# Mutating an antibody Fv against the carbon storage regulator

The target was the carbon storage regulator from Gammaproteobacteria.

Target sequence: MGFLILSRREGEGITLSLKADYPAEELIRQLREGGIRILVTDIIGNQARVGIEAPRGVLIVRDELKTAPKG

Starting Fv, numbered sequentially along each chain: VH: EVQLVQSGAEVKKPGASVKVSCKASGYLFRYYGIHWVRQAPGQGLEWIGGIDLIYGETKYRQKFQGRVTMTADTSTSTVYMELSSLRSEDTAVYYCARAYKVQPEDEYSIILDVWGQGTLVTVSS VL: DVQVTQSPSSLSASVGDRVTITCRSSQSIQDSYGINSLSWYLHKPGKAPQLLIYEASNRASGVPDRFSGSGSGTDFTLTISSLQPEDFATYYCMQSYSGPLTFGQGTKVEIK

The two are predicted to dock like this:
Amino acid sequence: MGFLILSRREGEGITLSLKADYPAEELIRQLREGGIRILVTDIIGNQARVGIEAPRGVLIVRDELKTAPKG
Amino acid sequence: EVQLVQSGAEVKKPGASVKVSCKASGYLFRYYGIHWVRQAPGQGLEWIGGIDLIYGETKYRQKFQGRVTMTADTSTSTVYMELSSLRSEDTAVYYCARAYKVQPEDEYSIILDVWGQGTLVTVSS
Amino acid sequence: DVQVTQSPSSLSASVGDRVTITCRSSQSIQDSYGINSLSWYLHKPGKAPQLLIYEASNRASGVPDRFSGSGSGTDFTLTISSLQPEDFATYYCMQSYSGPLTFGQGTKVEIK
């Protein structure tokens, strides 16, 4: 499991996907056991701090960064 | 309303230890880290290290490794930094800062968004 | 370790002036997603430092529009479009791309 916090304004998004070469069956098992947790950790003016806790096989990317090289 | 309130000034002799507290309020303490930064007289800011509160992990600048310990008490929303074997060059204002990580694959993509008021530690013979 | 170097070390300016401070890193601090882990802080003696800019160009909440950040890779700039009396302070850049976290030496902005 890993955890991060991202700042998002109205209309800004986050994409969750499968990391390359991660065993899909293992990811499905982890999702069945624990899922993905998303919470607002803070509200600061016009921004939300969005916390995401997910299995390490889940790639979490702010939408404006989708054109970056896949890691 | 997010606040970090630090303990008061300390005067220490060389060879002693100091333990500075940083009490957090106004946010979900568990989901953010606390990092420590100091400023010696006439100098810039120097990062000491930090503690991740969701998993309890610590990272220390190599020069402080072995002399610094960072701990947290979740029941009081307080982080402590203890620095041992004090020297005169450790005289500084010590700040705590709330930290969060924005990139899951980078160990250090860290933002220090709220800071405490600072704690003066004076080390003199 | 990644070093960051600020320029100038100090400056004097009048209220209303445009002020530009630069920060140069010893190596690129841009990651594979294009994120530059460079932040700017304002610090007044006896006060807590205050975050102004994160990820090179994102203004922190509550920070006035006159503050802006730009740059990528190794060269970064903080701009104050119209200096106000409360902007008299020392400004620091910080890289958080690679451990240890490192700060520039600071830029003292004095009101003329």

All structures and binding outcomes here are predictions from modeled interfaces, not measurements.

## Trial 1

VH received serine in place of both Leu28 and Tyr32, phenylalanine in place of Tyr100, and aspartate in place of Glu105. On the target, the leucine had touched Thr41, the tyrosines Ile5, Thr41 and Arg49, and the glutamate Lys19.

The set was computed to be strongly unfavorable and was discarded. No reliable complex emerged to show why.

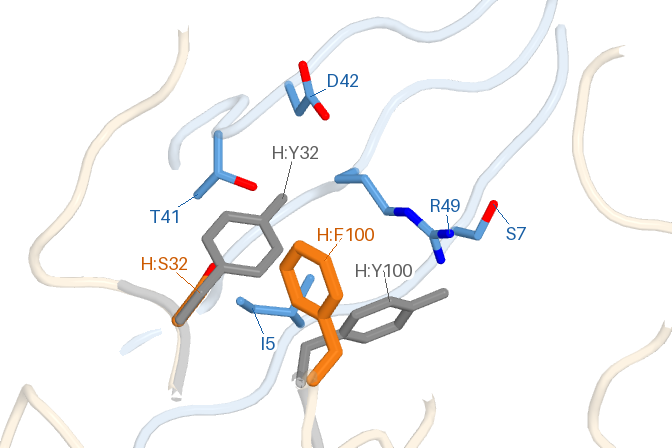
VH phenylalanine in place of Tyr100 and serine in place of Tyr32 near target Ile5, Thr41 and Arg49, with old side chains gray, new ones orange and the target blue. Dashes in these pictures mark polar contacts in a single prediction; the discussion ignores those that don't recur across predictions.

## Trial 2

VH took phenylalanine in place of Tyr100 and asparagine in place of Val102; VL took tryptophan in place of Tyr33 and valine in place of Ile35. Tyr100 had contacted target Ile5 and Arg49, and Ile35 target Leu65; the others made only glancing contacts.

Computed to be favorable, this became the running best. VH Phe100 lay against target Ile5, Ser7 and Arg49, while VH Asn102 hydrogen-bonded to target Arg62 and the Ser7 backbone. VL Trp33 covered target Leu59, Val61, Leu65 and Lys70. Broader hydrophobic burial and new hydrogen bonds may together have outweighed the bonds lost, including the tyrosine's to target Arg49.

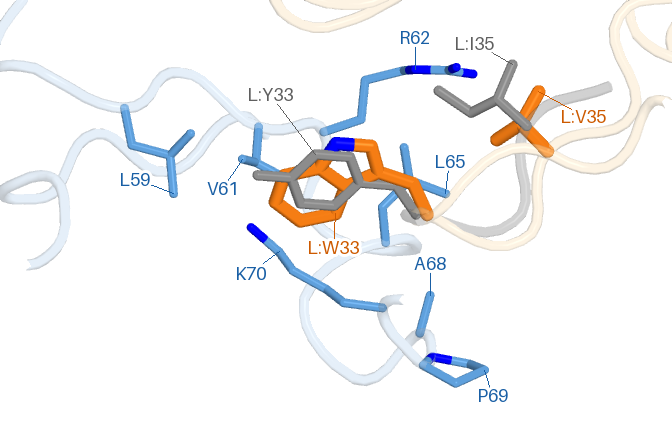
VL tryptophan in place of Tyr33 and valine in place of Ile35 near target Leu59, Val61 and Leu65.

## Trial 3

The mutations were tyrosine in place of both VH Leu28 and VL Ser32, methionine in place of VH Phe100, and leucine in place of VL Trp33. The outgoing residues had met target Thr41, Lys70, Arg49 and Val61, respectively, among others.

The computed effect was highly unfavorable, with no dependable binding pose. Losing both aromatic rings may have contributed.

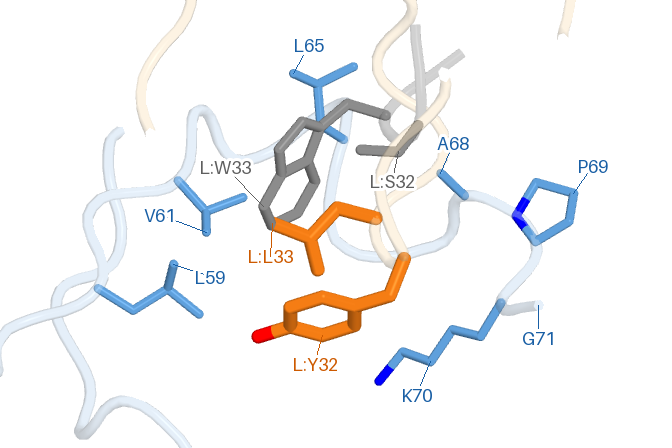
VL leucine in place of Trp33 and tyrosine in place of Ser32 near target Val61, Leu65 and Lys70.

## Trial 4

VH received glutamine in place of Leu28 and isoleucine in place of Tyr32, both neighbors of target Thr41. VL received isoleucine in place of Ser32 and alanine in place of Tyr54, which had hydrogen-bonded to target Gln47.

This was computed to be unfavorable. VH Gln28 still reached target Thr41, but VH Ile32 kept only target Ile5, and VL Ala54 made no lasting contact. Losing both tyrosine hydrogen bonds probably mattered.

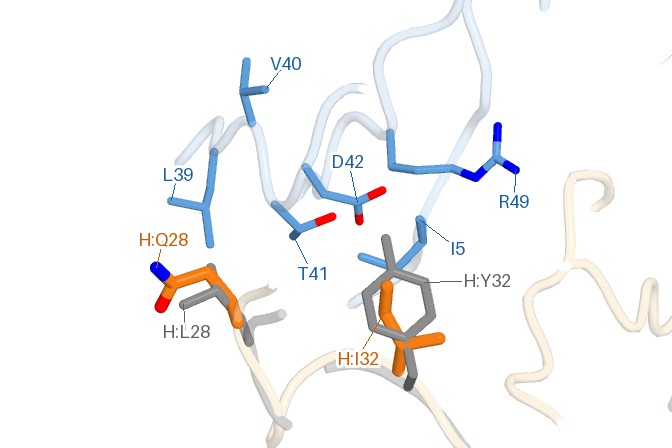
VH isoleucine in place of Tyr32 and glutamine in place of Leu28 near target Ile5 and Thr41.

## Trial 5

The only mutation was isoleucine in place of VH Phe100, which had rested against target Ile5, Ser7 and Arg49.

It was computed to be strongly unfavorable. Isoleucine merely grazed the latter two, and VL Tyr54 lost its bond to target Gln47. A shorter, branched side chain apparently could not replace the flat ring.

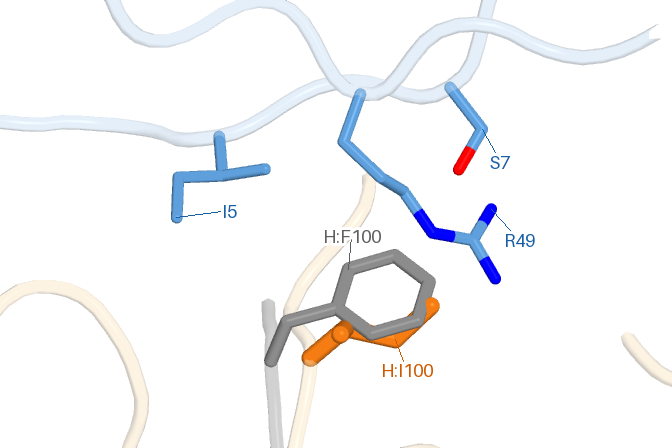
Isoleucine in place of VH Phe100 near target Ile5, Ser7 and Arg49.

## Trial 6

VH took glutamine in place of Lys101 and alanine in place of Ile111; VL took valine in place of Ile29 and tyrosine in place of Trp33. Only the tryptophan, on the target's hydrophobic patch, had made substantial contact.

The prediction was unfavorable. VL Tyr33 met target Leu65 and Ala68 but left Leu59 and Val61, suggesting that the smaller ring covered too little.

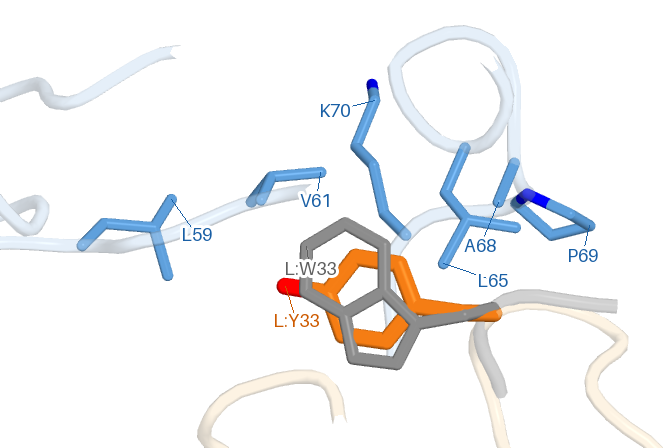
Tyrosine in place of VL Trp33 near target Leu59, Val61 and Leu65.

## Trial 7

Valine went in place of VH Gln103, which had hydrogen-bonded to target Arg62. VL received asparagine in place of Asp31, glutamate in place of Arg59, and aspartate in place of Ser98. Of these three, only Arg59 had engaged the target, through backbone hydrogen bonds to Arg9 and Gln47.

The combination was computed to be favorable and was carried forward. VL Glu59 kept those bonds, while VH Val103 only brushed the target. The contacts did not explain the gain, though reversing a positive charge beside target Arg9 may have eased repulsion.

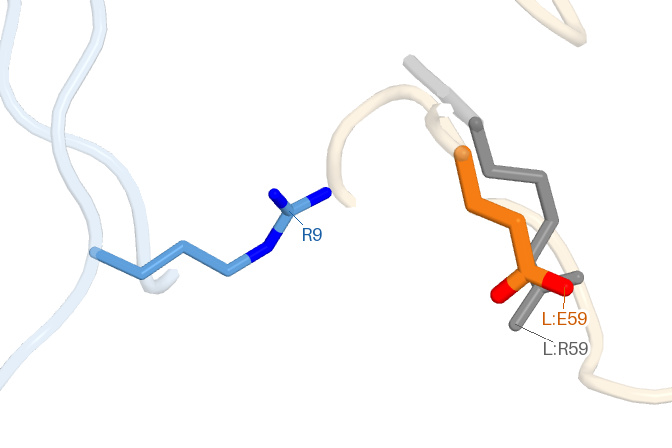
Glutamate in place of VL Arg59 near target Arg9.

## Trial 8

VH received tryptophan in place of both Phe100 and Asn102, which had engaged target Ile5 and Ser7, and glutamine in place of Val103. VL received isoleucine in place of Val35, beside target Leu65.

The computed result was markedly unfavorable. Both tryptophans contacted the target, but the asparagine's hydrogen bonds vanished, as did the salt bridge from VH Glu105 to target Lys19. Bulk seemed a poor substitute for polar pairing.

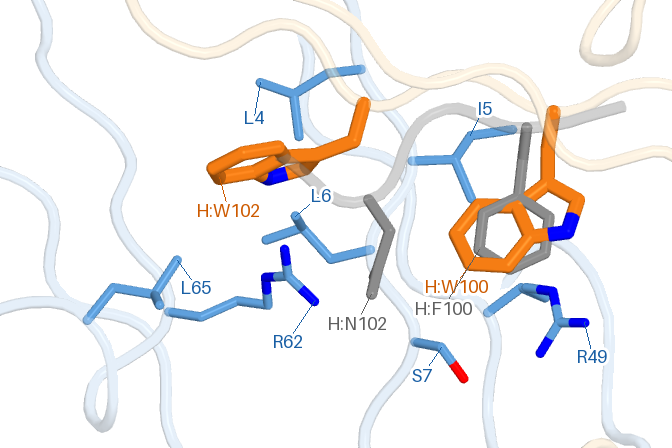
Tryptophan in place of VH Asn102 and Phe100 near target Leu6, Arg49 and Arg62.

## Trial 9

Glutamine went in place of VH Asp113, which had formed a salt bridge with target Arg49.

This mutation was computed to be unfavorable. Glutamine still hydrogen-bonded to the arginine, suggesting that the negative charge itself was valuable.

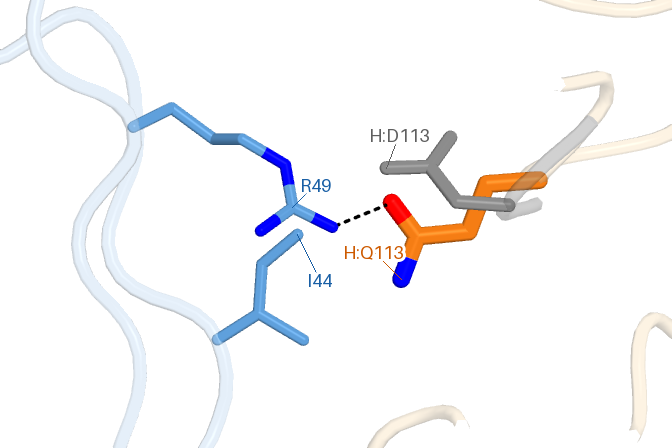
Glutamine in place of VH Asp113 near target Ile44 and Arg49.

## Trial 10

VH took serine in place of Tyr32 and glutamine in place of Val103; VL took phenylalanine in place of Trp33 and isoleucine in place of Val35. The tyrosine had spanned target Ile5, Thr41 and Arg49, and both VL residues had touched target Leu65.

Modeling gave a sharply unfavorable outcome. VH Ser32 lost steady contact and VL Phe33 only skimmed the surface, so two separate anchors had probably loosened.

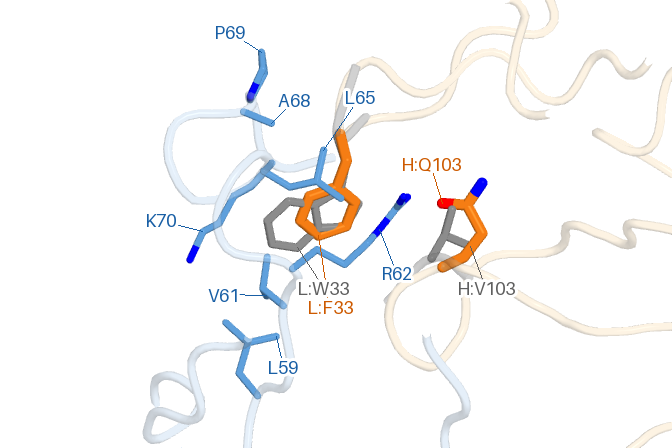
Phenylalanine in place of VL Trp33 and glutamine in place of VH Val103 near target Arg62 and Leu65.

## Trial 11

VH received arginine in place of Gly26 and glutamine in place of Asn102; VL received aspartate in place of Ser32 and glutamine in place of Ser61. Asn102 had hydrogen-bonded to target Ile5, Ser7 and Arg62, and Ser61 to target Ile44.

Together these were computed to be unfavorable. Of those bonds, only the one to target Ser7 survived. The longer glutamines may have fitted the local spacing less well.

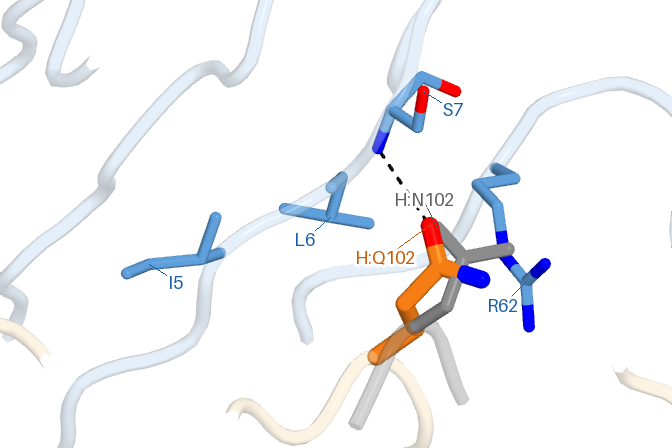
Glutamine in place of VH Asn102 near target Ile5, Ser7 and Arg62.

## Trial 12

VH took tryptophan in place of Asn102 and isoleucine in place of Pro104; VL took isoleucine in place of Val35 and alanine in place of Ser37. The firm contacts had been the asparagine's, around target Ser7 and Arg62, and the valine's, with target Leu65.

A strongly unfavorable prediction followed. VH Trp102 leaned on target Leu6 without any of the asparagine's hydrogen bonds, a plausible source of the decline.

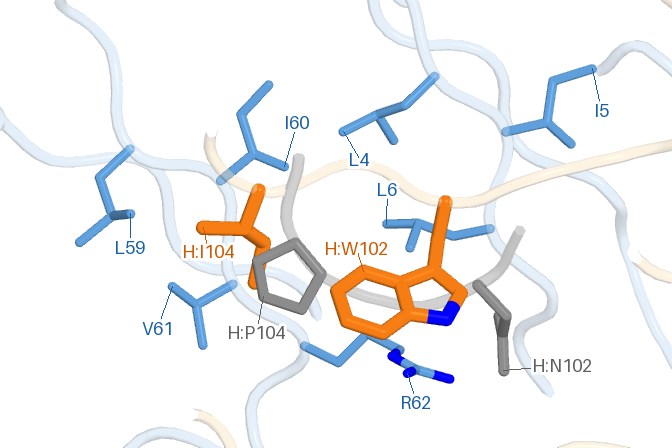
VH tryptophan in place of Asn102 and isoleucine in place of Pro104 near target Leu6, Ile60 and Arg62.

## Trial 13

Phenylalanine went in place of both VH Tyr55 and VL Trp33, alanine in place of VL Ser32, and glycine in place of VL Glu55. The tryptophan had covered the hydrophobic patch, and the glutamate had paired with target Arg62.

The set was computed to be highly unfavorable. No trustworthy pose was found, so any role for the smaller ring or missing salt bridge remained conjecture.

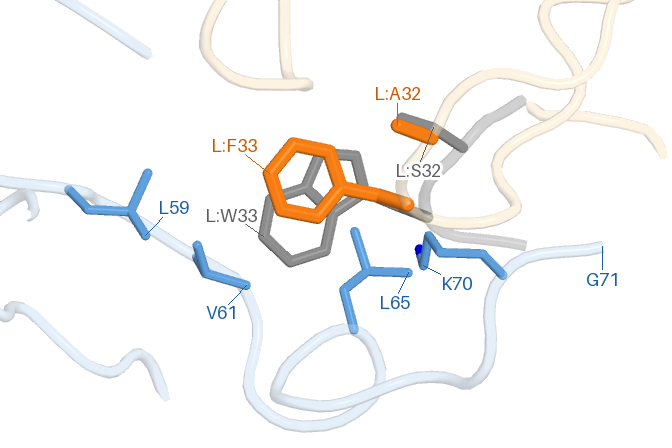
VL phenylalanine in place of Trp33 and alanine in place of Ser32 near target Val61, Leu65 and Lys70.

## Trial 14

VH received isoleucine in place of Leu28 and aspartate in place of Asn102; VL received tyrosine in place of Gly34 and leucine in place of Tyr54. Their target neighbors had included Thr41, Ser7, Pro69 and Gln47, respectively.

The outcome was computed to be very unfavorable. VH Asp102 gained a salt bridge with target Arg62, but hydrogen bonds to target Ser7 and Gln47 were lost, as was the bridge from VH Arg98 to target Asp42. The new contacts apparently could not compensate.

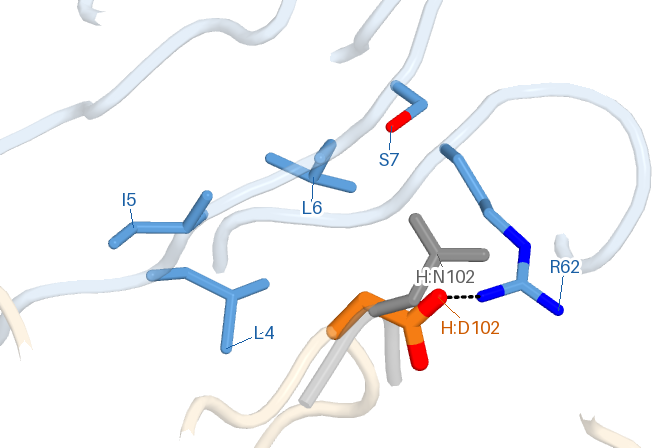
Aspartate in place of VH Asn102 near target Leu6, Ser7 and Arg62.

## Trial 15

VH took serine in place of Tyr32 and valine in place of Asn102, both partners of target Ile5. VL took phenylalanine in place of both Trp33, on the hydrophobic patch, and Ala60, near target Gln47.

The computed change was strongly unfavorable. VH Ser32 bonded to target Arg49 and VL Phe60 reached target Ile44, but VH Val102 made only faint contact and VL Phe33 retained just target Val61. The losses presumably dominated.

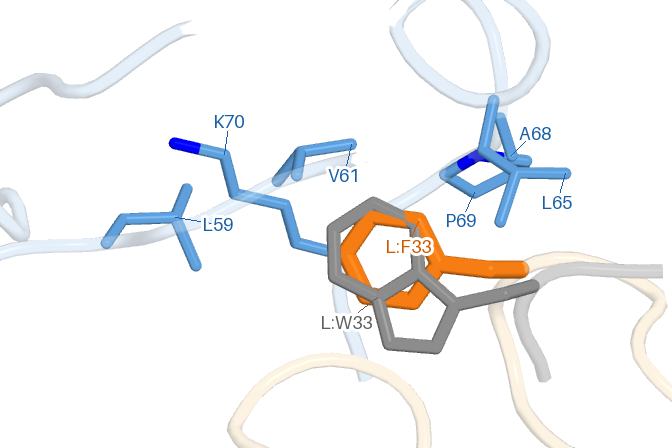
Phenylalanine in place of VL Trp33 near target Leu59, Val61 and Leu65.

## Trial 16

VH received serine in place of Tyr32 and tryptophan in place of Asn102; VL received tyrosine in place of Trp33 and isoleucine in place of Val35. The old VH pair had shared target Ile5, and the VL pair target Leu65.

This variant was computed to be markedly unfavorable. It could not be placed reliably on the target, leaving no contacts to interpret.

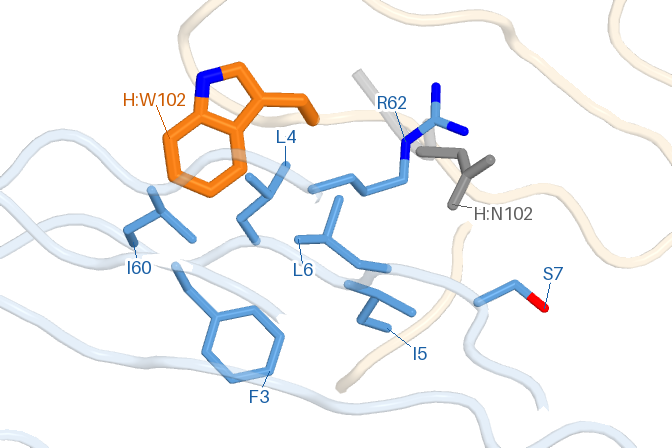
Tryptophan in place of VH Asn102, overlaid on the running best's pose, near target Ile5, Ser7 and Arg62.

## Trial 17

Threonine went in place of VH Gly26, which had lightly touched target Asp42.

The mutation was computed to be favorable and joined the running best. Threonine made no persistent target contact, so the contacts offered no explanation. Replacing a flexible glycine might have steadied the loop.

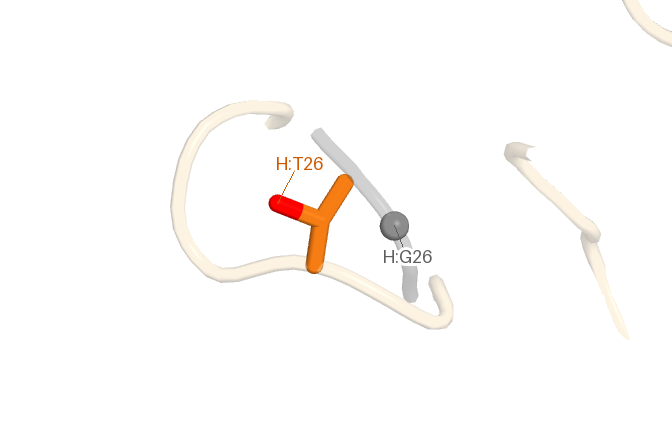
Threonine in place of VH Gly26, with the old binder overlaid on the new pose and no target residue close enough to draw.

## Trial 18

VH took tryptophan in place of Phe100 and glutamine in place of Val103; VL took tyrosine in place of Trp33 and arginine in place of Glu59. Their target neighbors had included Arg49, Arg62, Val61 and Arg9, respectively.

The prediction was strongly unfavorable. VH Trp100 preserved the ring's contacts and VH Gln103 bonded to target Arg62, but VL Tyr33 held only target Leu65, and VH Asn102 lost its bond to target Ile5. These losses and the positive charge near target Arg9 may all have contributed.

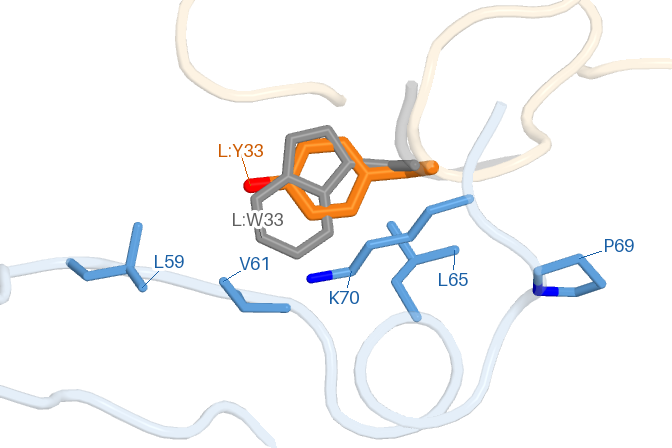
Tyrosine in place of VL Trp33 near target Leu59, Val61 and Leu65.

## What the predictions favor

The overall best came from trial 17 and was predicted to bind far better than the start. It carried VH Thr26, Phe100, Asn102 and Val103, with VL Asn31, Trp33, Val35, Glu59 and Asp98.

Final Fv: VH: EVQLVQSGAEVKKPGASVKVSCKASTYLFRYYGIHWVRQAPGQGLEWIGGIDLIYGETKYRQKFQGRVTMTADTSTSTVYMELSSLRSEDTAVYYCARAFKNVPEDEYSIILDVWGQGTLVTVSS VL: DVQVTQSPSSLSASVGDRVTITCRSSQSIQNSWGVNSLSWYLHKPGKAPQLLIYEASNEASGVPDRFSGSGSGTDFTLTISSLQPEDFATYYCMQSYDGPLTFGQGTKVEIK

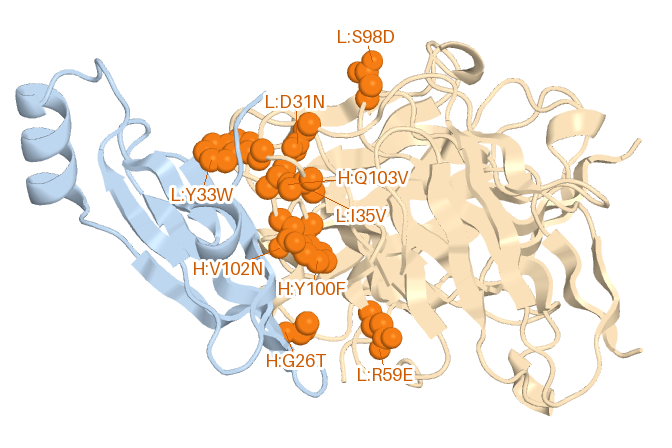
The final complex, with the target pale blue, the binder pale orange and mutated side chains as orange spheres.

The predictions favor aromatic rings at VH 32 and 100 against target Ile5 and Arg49, with an acid at VH 113 to pair with that arginine. They favor asparagine at VH 102, hydrogen-bonded along the target backbone, and tryptophan at VL 33 across target Leu59, Val61 and Leu65. Around this core, the best model kept VL Tyr54 bonded to target Gln47, plus salt bridges from VH Arg98, VH Glu105 and VL Glu55 to target Asp42, Lys19 and Arg62, respectively.

Single mutations give the firmest predicted guidance: prefer threonine to glycine at VH 26, and avoid isoleucine at VH 100 or neutral glutamine at VH 113. Grouped mutations suggest, less certainly, keeping an acid at VL 59 and avoiding smaller side chains at VH 32 or VL 33, or replacements for VH Asn102.